Nanobody edits against Microbacteriaceae MepB

The target is the MepB protein from Microbacteriaceae: MRTLRARHRDCSEPSADATNADYGAQTLTIDGLTARLRIGRVTPRKVGLFVAVWERGDDGTTRPFAAEGDTELLLVIVRDDAQLGLFTFPRRALCEHGILSVAGEGGKRGFRLYPPWSETSSAQARRTQQWQQGYFETISDLPA

The starting binder is a nanobody, numbered sequentially along its chain: EVQLVESGGGLVQAGGSLRLSCVASGITVSTRLLAWYRQPPGNERDWVATIFRRFIGYADSVKGRFTVSRDNAKNTLYLQMNSLEPEDTATYYCWDFFANIWGQGTLVTVSS

The two are predicted to dock like this:
Amino acid sequence: MRTLRARHRDCSEPSADATNADYGAQTLTIDGLTARLRIGRVTPRKVGLFVAVWERGDDGTTRPFAAEGDTELLLVIVRDDAQLGLFTFPRRALCEHGILSVAGEGGKRGFRLYPPWSETSSAQARRTQQWQQGYFETISDLPA
Amino acid sequence: EVQLVESGGGLVQAGGSLRLSCVASGITVSTRLLAWYRQPPGNERDWVATIFRRFIGYADSVKGRFTVSRDNAKNTLYLQMNSLEPEDTATYYCWDFFANIWGQGTLVTVSS
């Protein structure tokens, strides 16, 4: 696993094509559940952060993670200059909000994150921040 | 200042076992995202294992043979390595993701 800090300065163009190598090498297990660990990338031109959540198929193509697959949790570490937080999204939430594909349809290769410190202004961003808030916690024992 | 100091490396016969230690200062190991990496001679560093809270992950090449753990009272991360193979020969490093700090490494040599 390469350090994600060394790669964060390459996030000038957040897309589904952002290299999954920054994210996809971090698969964890708790009590038999598969958890995928990602680092949110701050996007200088937009409020909030972006996270890539895709996998490479056997044929070399990329696709969203599938609800039928083994993804039970998505953990996303988020940081600004002063604050560090963690989103823990269960499968149900990922399905409900269109992040996982279902029967090969839908899903996303990445999505926006709005921790509580993000200053959202559009109605859509505020609604997204609201539902994400239920899965957020502050990591308060870390140095700035 | 965050510091990580690995120890416990050495020469071991194939099939043997070894436990590596990573003593941390400036952080609390129980709350950090910590990982073990290894660098085989003449090669790049390869990920070995990660621990974050109760979440644990292993590289496919070490699953079932290596176990990562922590001792919070000693502020220490461990890597228990069993069924060692010559391919496990490497310098082993611990890493704190949040501080982006590496230890200086400990050499493990597995002879056939």

All structures and effects on binding described here are computed, and none has been measured.

The first mutant is p.Phe55Lys + p.Phe97Met, and its predicted binding is reduced relative to the starting design, which remains the incumbent. In that design, binder Phe55 in CDR2 nestles among target Leu28, Ile30, Ala35, Leu73 and Leu75, while Phe97 in CDR3 rests on target Ile39. The mutant cannot be placed reliably. A lysine charge in so hydrophobic a site is a likely cause, though the edits are not separated.

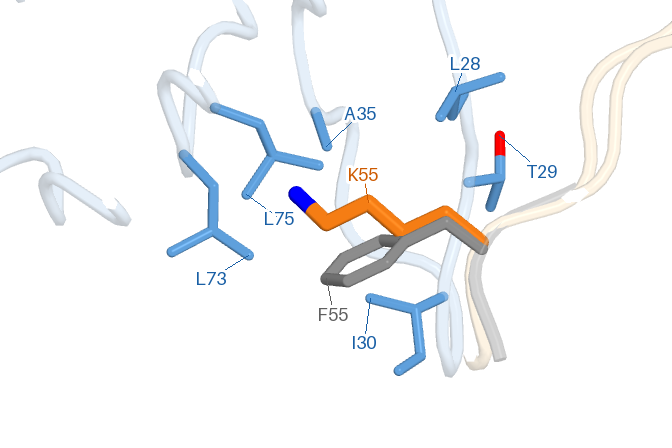
The p.Phe55Lys edit is overlaid on the earlier pose, with the old side chain gray, the new one orange, and target Leu28, Ile30, Ala35, Leu73 and Leu75 blue. Here and below, any dashes link polar atoms that lie close in one sampled model; the text follows the consensus of the predictions, so the two can differ.

With p.Arg53Lys in CDR2, predicted binding is reduced. Binder Arg53 forms a salt bridge with target Glu137, and the lysine version has no dependable binding geometry. Positive charge alone seems insufficient, perhaps because arginine reaches farther and offers more hydrogen-bond donors.

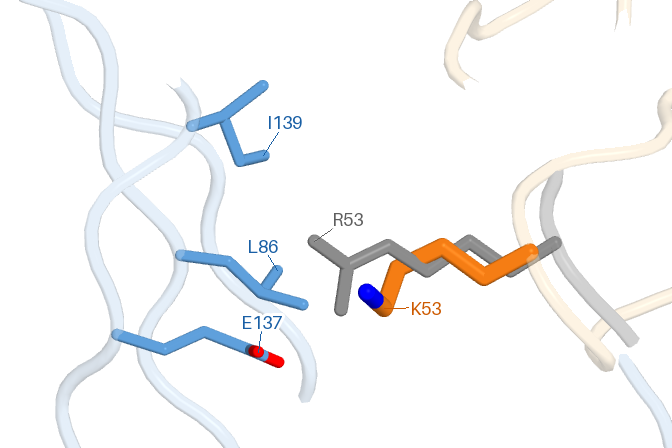
The p.Arg53Lys edit is shown beside target Leu86, Glu137 and Ile139.

For p.Ile56Thr in CDR2, predicted binding is greatly improved, and this mutant becomes the incumbent. Either residue makes a backbone-to-backbone hydrogen bond with target Thr29. The binder shifts, however: its Arg32 and Tyr37 gain hydrogen bonds to the backbones of target Asp141 and Gly24 respectively, and its Trp47 settles against Gly24. Threonine suits strand pairing and is more polar than isoleucine, but the gain may owe more to these distant contacts.

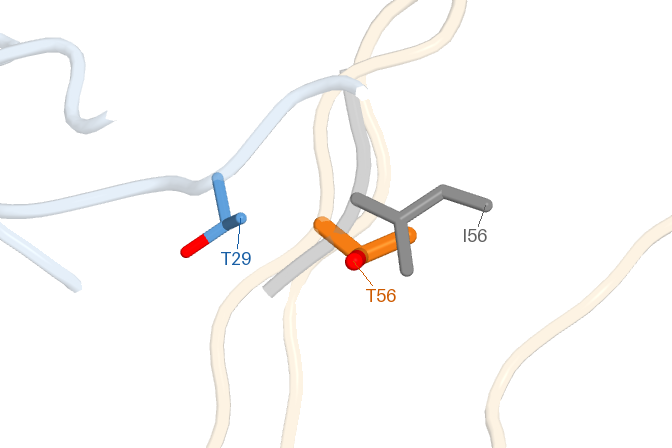
The p.Ile56Thr edit appears next to target Thr29.

The CDR1 pair p.Thr28Ser + p.Thr31Asp improves predicted binding and is carried forward. Binder position 28 moves from grazing target Asp141 to grazing Ala144. Binder Thr31 lies against target Asp141 and hydrogen-bonds to it, whereas the new aspartate only brushes Ile139 and Ser140. Binder Arg32 loses its bond to the Asp141 backbone, while binder Thr50 gains contact with target Ala25. These contacts do not readily explain the improvement.

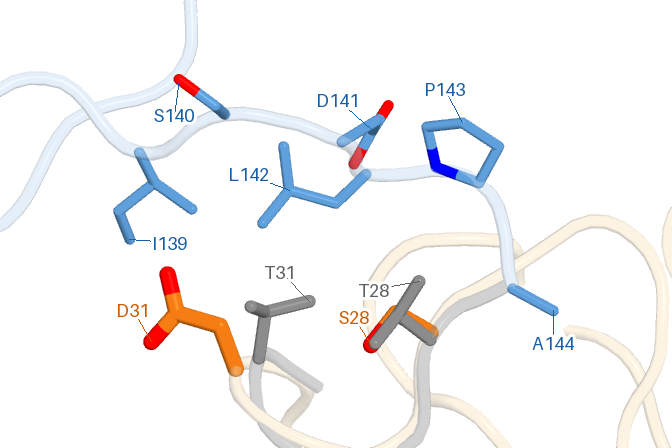
The p.Thr28Ser + p.Thr31Asp edits are shown with target Ile139 through Ala144.

Under p.Arg53Asn + p.Thr56Ser, predicted binding is greatly reduced. The incumbent's salt bridge to target Glu137 and backbone bond to Thr29 cannot be traced in the mutant, whose placement is uncertain. Short, neutral asparagine cannot form a salt bridge, and serine favors strands less than threonine does, so either edit could contribute.

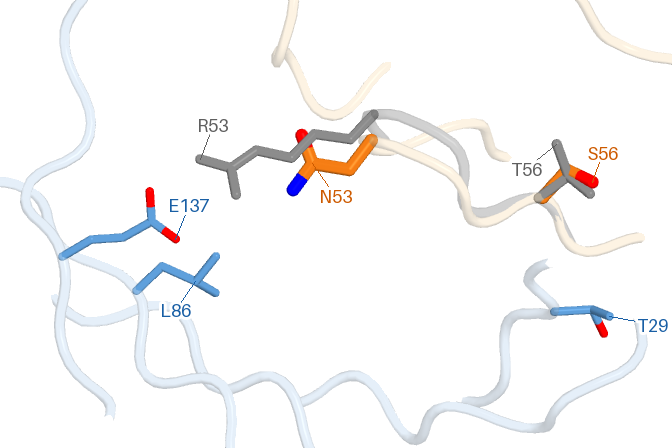
The p.Arg53Asn + p.Thr56Ser edits are overlaid on the earlier pose near target Thr29, Leu86 and Glu137.

Combining p.Ser28Thr + p.Phe98Ser sharply reduces predicted binding. Binder Phe98 in CDR3 lies against target Ile77, Leu84 and Ile139. Serine keeps the backbone hydrogen bond to target Arg79 but none of that packing, and binder Leu33 also leaves target Leu37. Position 28 gives up only a faint contact with target Ala144, making the missing ring the likelier cause.

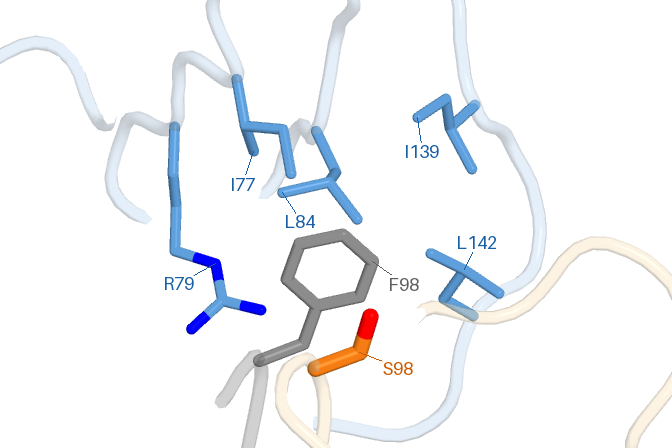
The p.Phe98Ser edit is shown among target Ile77, Arg79, Leu84, Ile139 and Leu142.

With p.Ile27Lys + p.Arg32His in CDR1, predicted binding is improved, giving a new incumbent. Binder Ile27 skims target Pro143 and Ala144, and lysine is similarly loose along Asp141 to Pro143. Binder Arg32 has by now formed a salt bridge with target Asp141, which histidine hardly reaches. Elsewhere, binder Trp95 gains contact with target Asp22. Why this exchange helps is unclear, but the salt bridge appears dispensable.

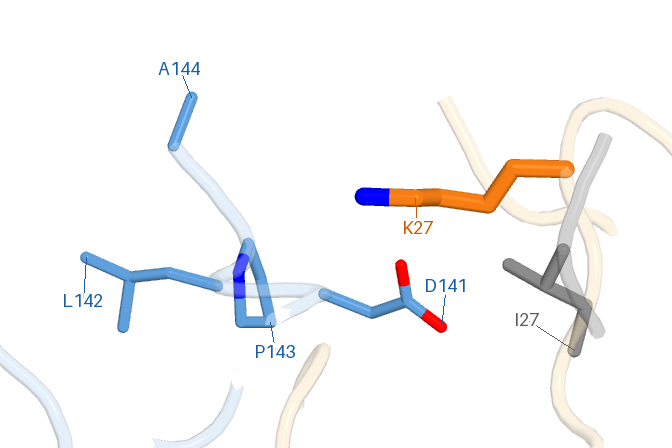
The p.Ile27Lys edit appears alongside target Asp141 through Ala144.

The CDR2 mutant p.Phe52Tyr + p.Gly57Asn shows greatly reduced predicted binding. In the incumbent, Phe52 leans on target Leu86, and Gly57 lightly meets target Thr27 and Leu28. No trustworthy arrangement emerges for the mutant. The added hydroxyl may be unwelcome beside leucine, or a side chain at 57 may crowd the target strand.

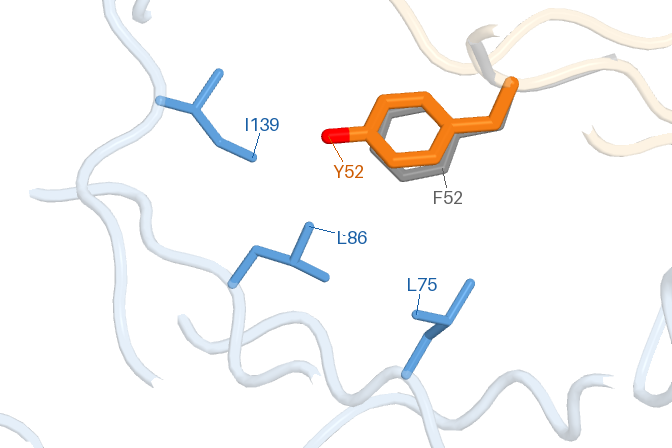
The p.Phe52Tyr edit is superimposed on the earlier pose by target Leu75, Leu86 and Ile139.

For p.Arg54Lys + p.Gly57Tyr, predicted binding is strongly reduced. Binder Arg54 in CDR2 lies along target Ile30 and forms a salt bridge with target Asp31, but the mutant's contacts are too uncertain to read. Lysine keeps the charge, so suspicion falls more on a bulky ring replacing glycine beside target Thr27 and Leu28, although neither edit is tested alone.

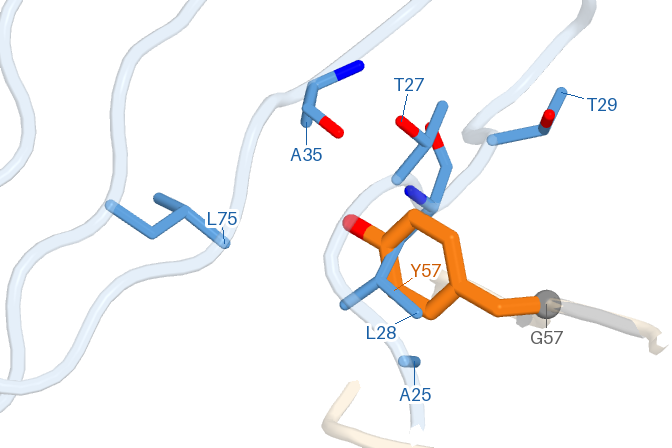
The p.Gly57Tyr edit is overlaid on the earlier pose near target Ala25, Thr27, Leu28 and Thr29.

The single edit p.Phe97Glu improves predicted binding and joins the incumbent. Binder Phe97 contacts target Tyr23, Ile39 and Ile77. Glutamate retains only Ile77 among these and adds a backbone hydrogen bond to target Arg79. As the binder repositions, its Trp47 moves from target Gly24 and Ala25 onto Gln26, its Thr50 hydrogen-bonds to Gln26, and its Tyr37 releases Gly24. The benefit may come from this new seating, since no salt bridge to the glutamate appears.

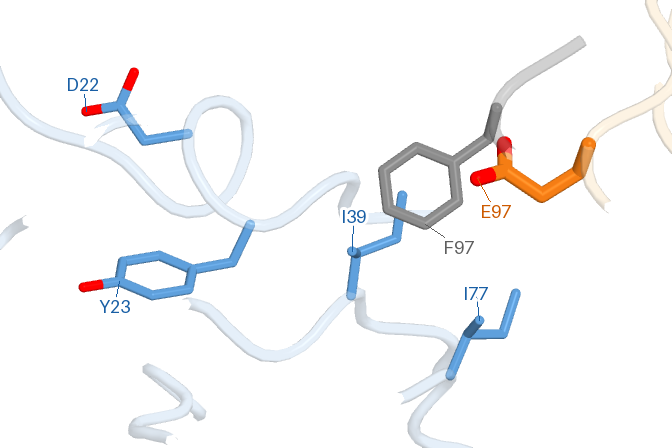
The p.Phe97Glu edit is shown with target Asp22, Tyr23, Ile39 and Ile77.

In the CDR3 mutant p.Phe98Met + p.Asn100Glu, predicted binding is greatly reduced. Methionine still reaches target Ile77 and Leu84 but loses Ile139 and the backbone bond to Arg79. Binder Glu100 forms a salt bridge with that arginine, which asparagine only grazes. The pose changes, with binder Glu97 leaving target Ile77 for Tyr23 and Ile39, and binder Leu33 meeting Ile77. The new contacts apparently fail to make up for those lost.

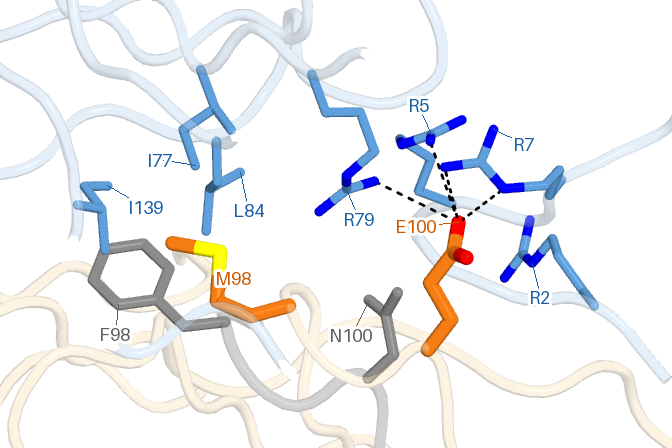
The p.Phe98Met + p.Asn100Glu edits appear with target residues including Ile77, Arg79, Leu84 and Ile139.

With p.Glu97Leu + p.Phe98Met, predicted binding is reduced. Binder Leu97 gives up the Ile77 and Arg79 contacts for target Leu4, Tyr23 and Ile39. Met98 keeps its backbone bond to target Arg79 this time, yet again misses Ile139. The binder shifts, losing its hold on target Gln26 as its Trp47 returns to Gly24 and Ala25. Both methionine mutants suggest that a flexible chain fills this site less well than phenylalanine, though each carries another edit.

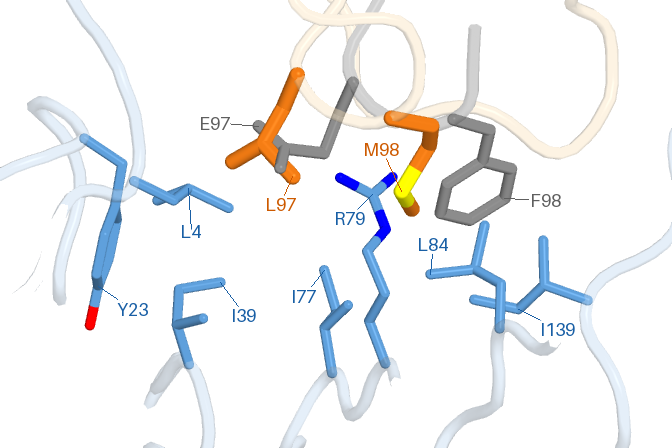
The p.Glu97Leu + p.Phe98Met edits are shown amid target Leu4, Tyr23, Ile39, Ile77, Arg79, Leu84 and Ile139.

Introducing p.Thr56Leu + p.Gly57Gln leaves predicted binding much reduced. The incumbent's residues run beside target Thr27 to Thr29, with the backbone bond made at binder position 56, whereas the mutant finds no well-defined position. Larger side chains may obstruct this close approach, consistent with the other mutants that replace Gly57.

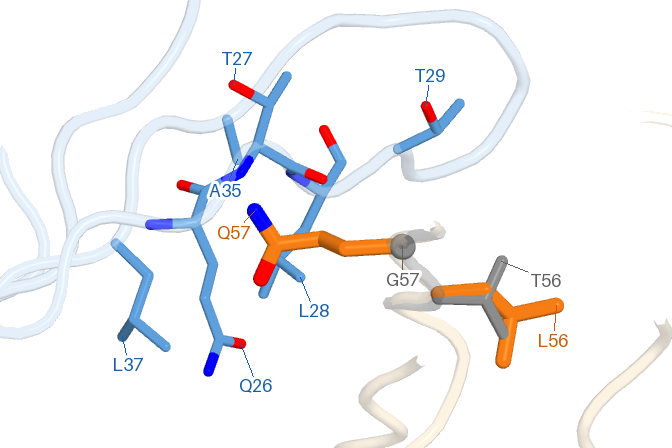
The p.Thr56Leu + p.Gly57Gln edits are overlaid on the earlier pose along target Gln26 through Thr29.

On its own, p.Arg54Phe reduces predicted binding. The ring preserves contact with target Ile30 but cannot form the salt bridge to target Asp31. The binder also moves, and its Phe98 loses the backbone bond to target Arg79. Arginine probably suits this spot because it combines a nonpolar stem with a charged tip.

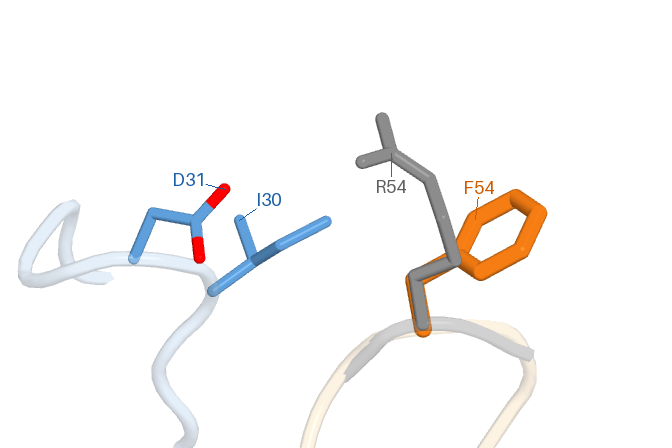
The p.Arg54Phe edit is shown beside target Ile30 and Asp31.

For p.Leu33Ile + p.Phe52Trp, predicted binding is greatly reduced. Binder Leu33 in CDR1 sits against target Leu37, and binder Phe52 against Leu86, but the mutant has no reliable placement. Both edits remain hydrophobic, which points to shape: earlier branching at 33 or a larger ring at 52 may spoil the fit.

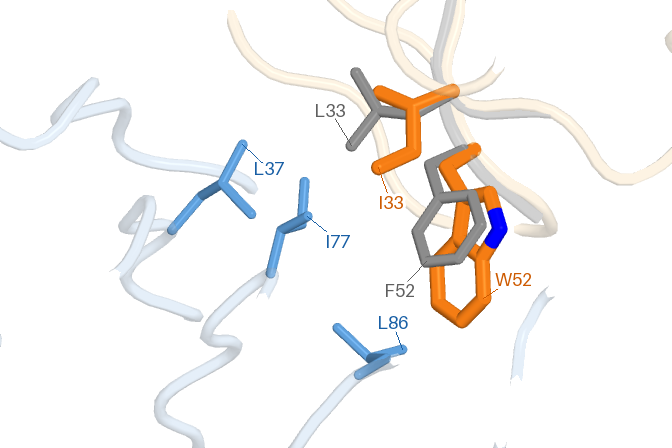
The p.Leu33Ile + p.Phe52Trp edits are superimposed on the earlier pose near target Leu37, Ile77 and Leu86.

With p.Phe98Glu, predicted binding is severely reduced. A carboxylate replaces the ring that lies among target Ile77, Leu84 and Ile139, and no convincing complex results. Lost packing and the cost of burying a charge are plausible reasons. The same substitution helps at binder position 97, so adjacent residues can have very different needs.

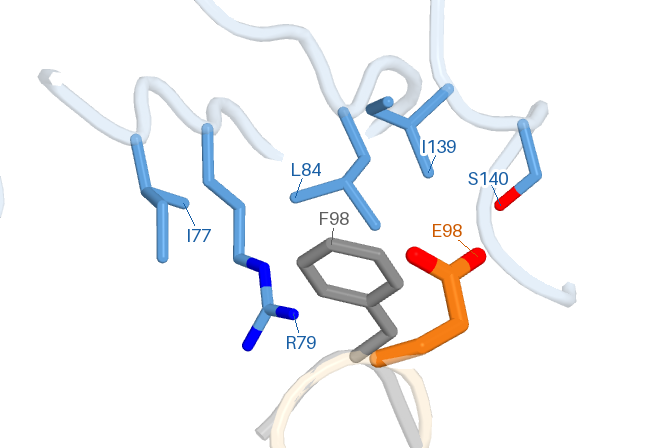
The p.Phe98Glu edit is overlaid on the earlier pose among target Ile77, Arg79, Leu84 and Ile139.

The mutant p.Phe55Trp + p.Trp95Phe has greatly reduced predicted binding. Binder Trp55 keeps target Leu28, Ile30 and Leu75 but loses Ala35 and Leu73, while position 95 in CDR3 has no persistent contact before or after. In the altered pose, binder Asp31 and Phe52 meet target Ile139, binder Phe98 leaves it, and Glu97 loses target Ile77 and Arg79. Tryptophan may be too large to seat as phenylalanine does, though an indirect effect from position 95 remains possible.

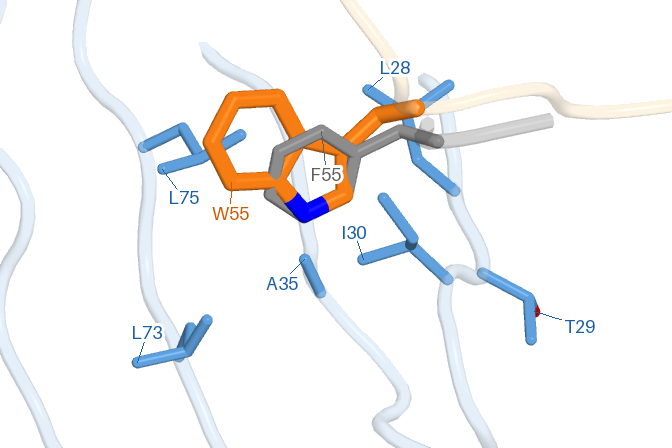
The p.Phe55Trp edit is shown with target Leu28, Ile30, Ala35, Leu73 and Leu75.

Under p.Tyr58Leu + p.Phe98Ser, predicted binding is sharply reduced. Binder Tyr58 in CDR2 only brushes target Thr27, whereas Phe98 covers Ile77, Leu84 and Ile139. The mutant's position is unresolved, but removing the ring at 98 is the likelier cause, as in the earlier mutant with serine there.

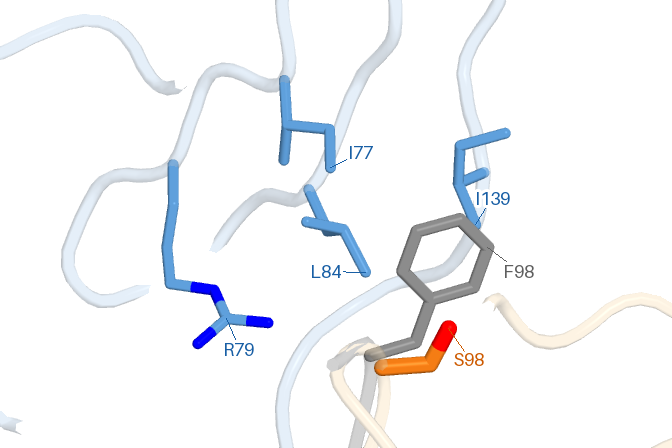
The p.Phe98Ser edit is superimposed on the earlier pose beside target Ile77, Arg79, Leu84 and Ile139.

The best design overall carries p.Ile27Lys + p.Thr28Ser + p.Thr31Asp + p.Arg32His + p.Ile56Thr + p.Phe97Glu. Its predicted binding is greatly improved over the start, and its interface is modelled with confidence.

Its sequence is: EVQLVESGGGLVQAGGSLRLSCVASGKSVSDHLLAWYRQPPGNERDWVATIFRRFTGYADSVKGRFTVSRDNAKNTLYLQMNSLEPEDTATYYCWDEFANIWGQGTLVTVSS

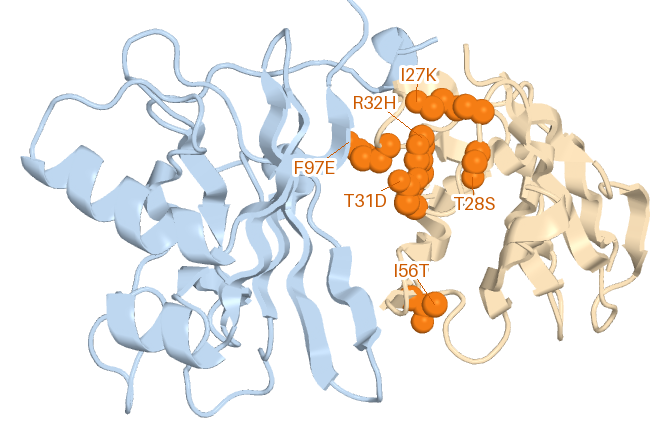
The whole final complex shows the target in pale blue and the binder in pale orange, with side chains that differ from the start as orange spheres.

The predictions favor a binder that covers the hydrophobic residues of MepB's strands with closely fitting side chains. Binder Phe55 fills the site around target Leu28, Ile30, Ala35, Leu73 and Leu75, and binder Phe98 covers target Ile77, Leu84 and Ile139. The binder's Phe52 and Leu33 add packing against target Leu86 and Leu37, and its framework Trp47 and Trp102 meet target Gln26 and Met1.

Among polar contacts, the predictions favor arginines at binder positions 53 and 54, paired with target Glu137 and Asp31. They prefer threonine to isoleucine at 56 and glutamate to phenylalanine at 97, where backbone bonds reach target Thr29 and Arg79, in a pose that lets binder Thr50 bond to target Gln26. Binder positions 27, 28, 31 and 32 accept polar or charged replacements.

The changes to avoid, by these predictions, are charge or extra bulk at 55, loss of the ring at 98, and replacement of either arginine. Enlarging Phe52 or giving Gly57 a side chain also looks unfavorable, although the evidence there, as at 55, comes only from paired edits.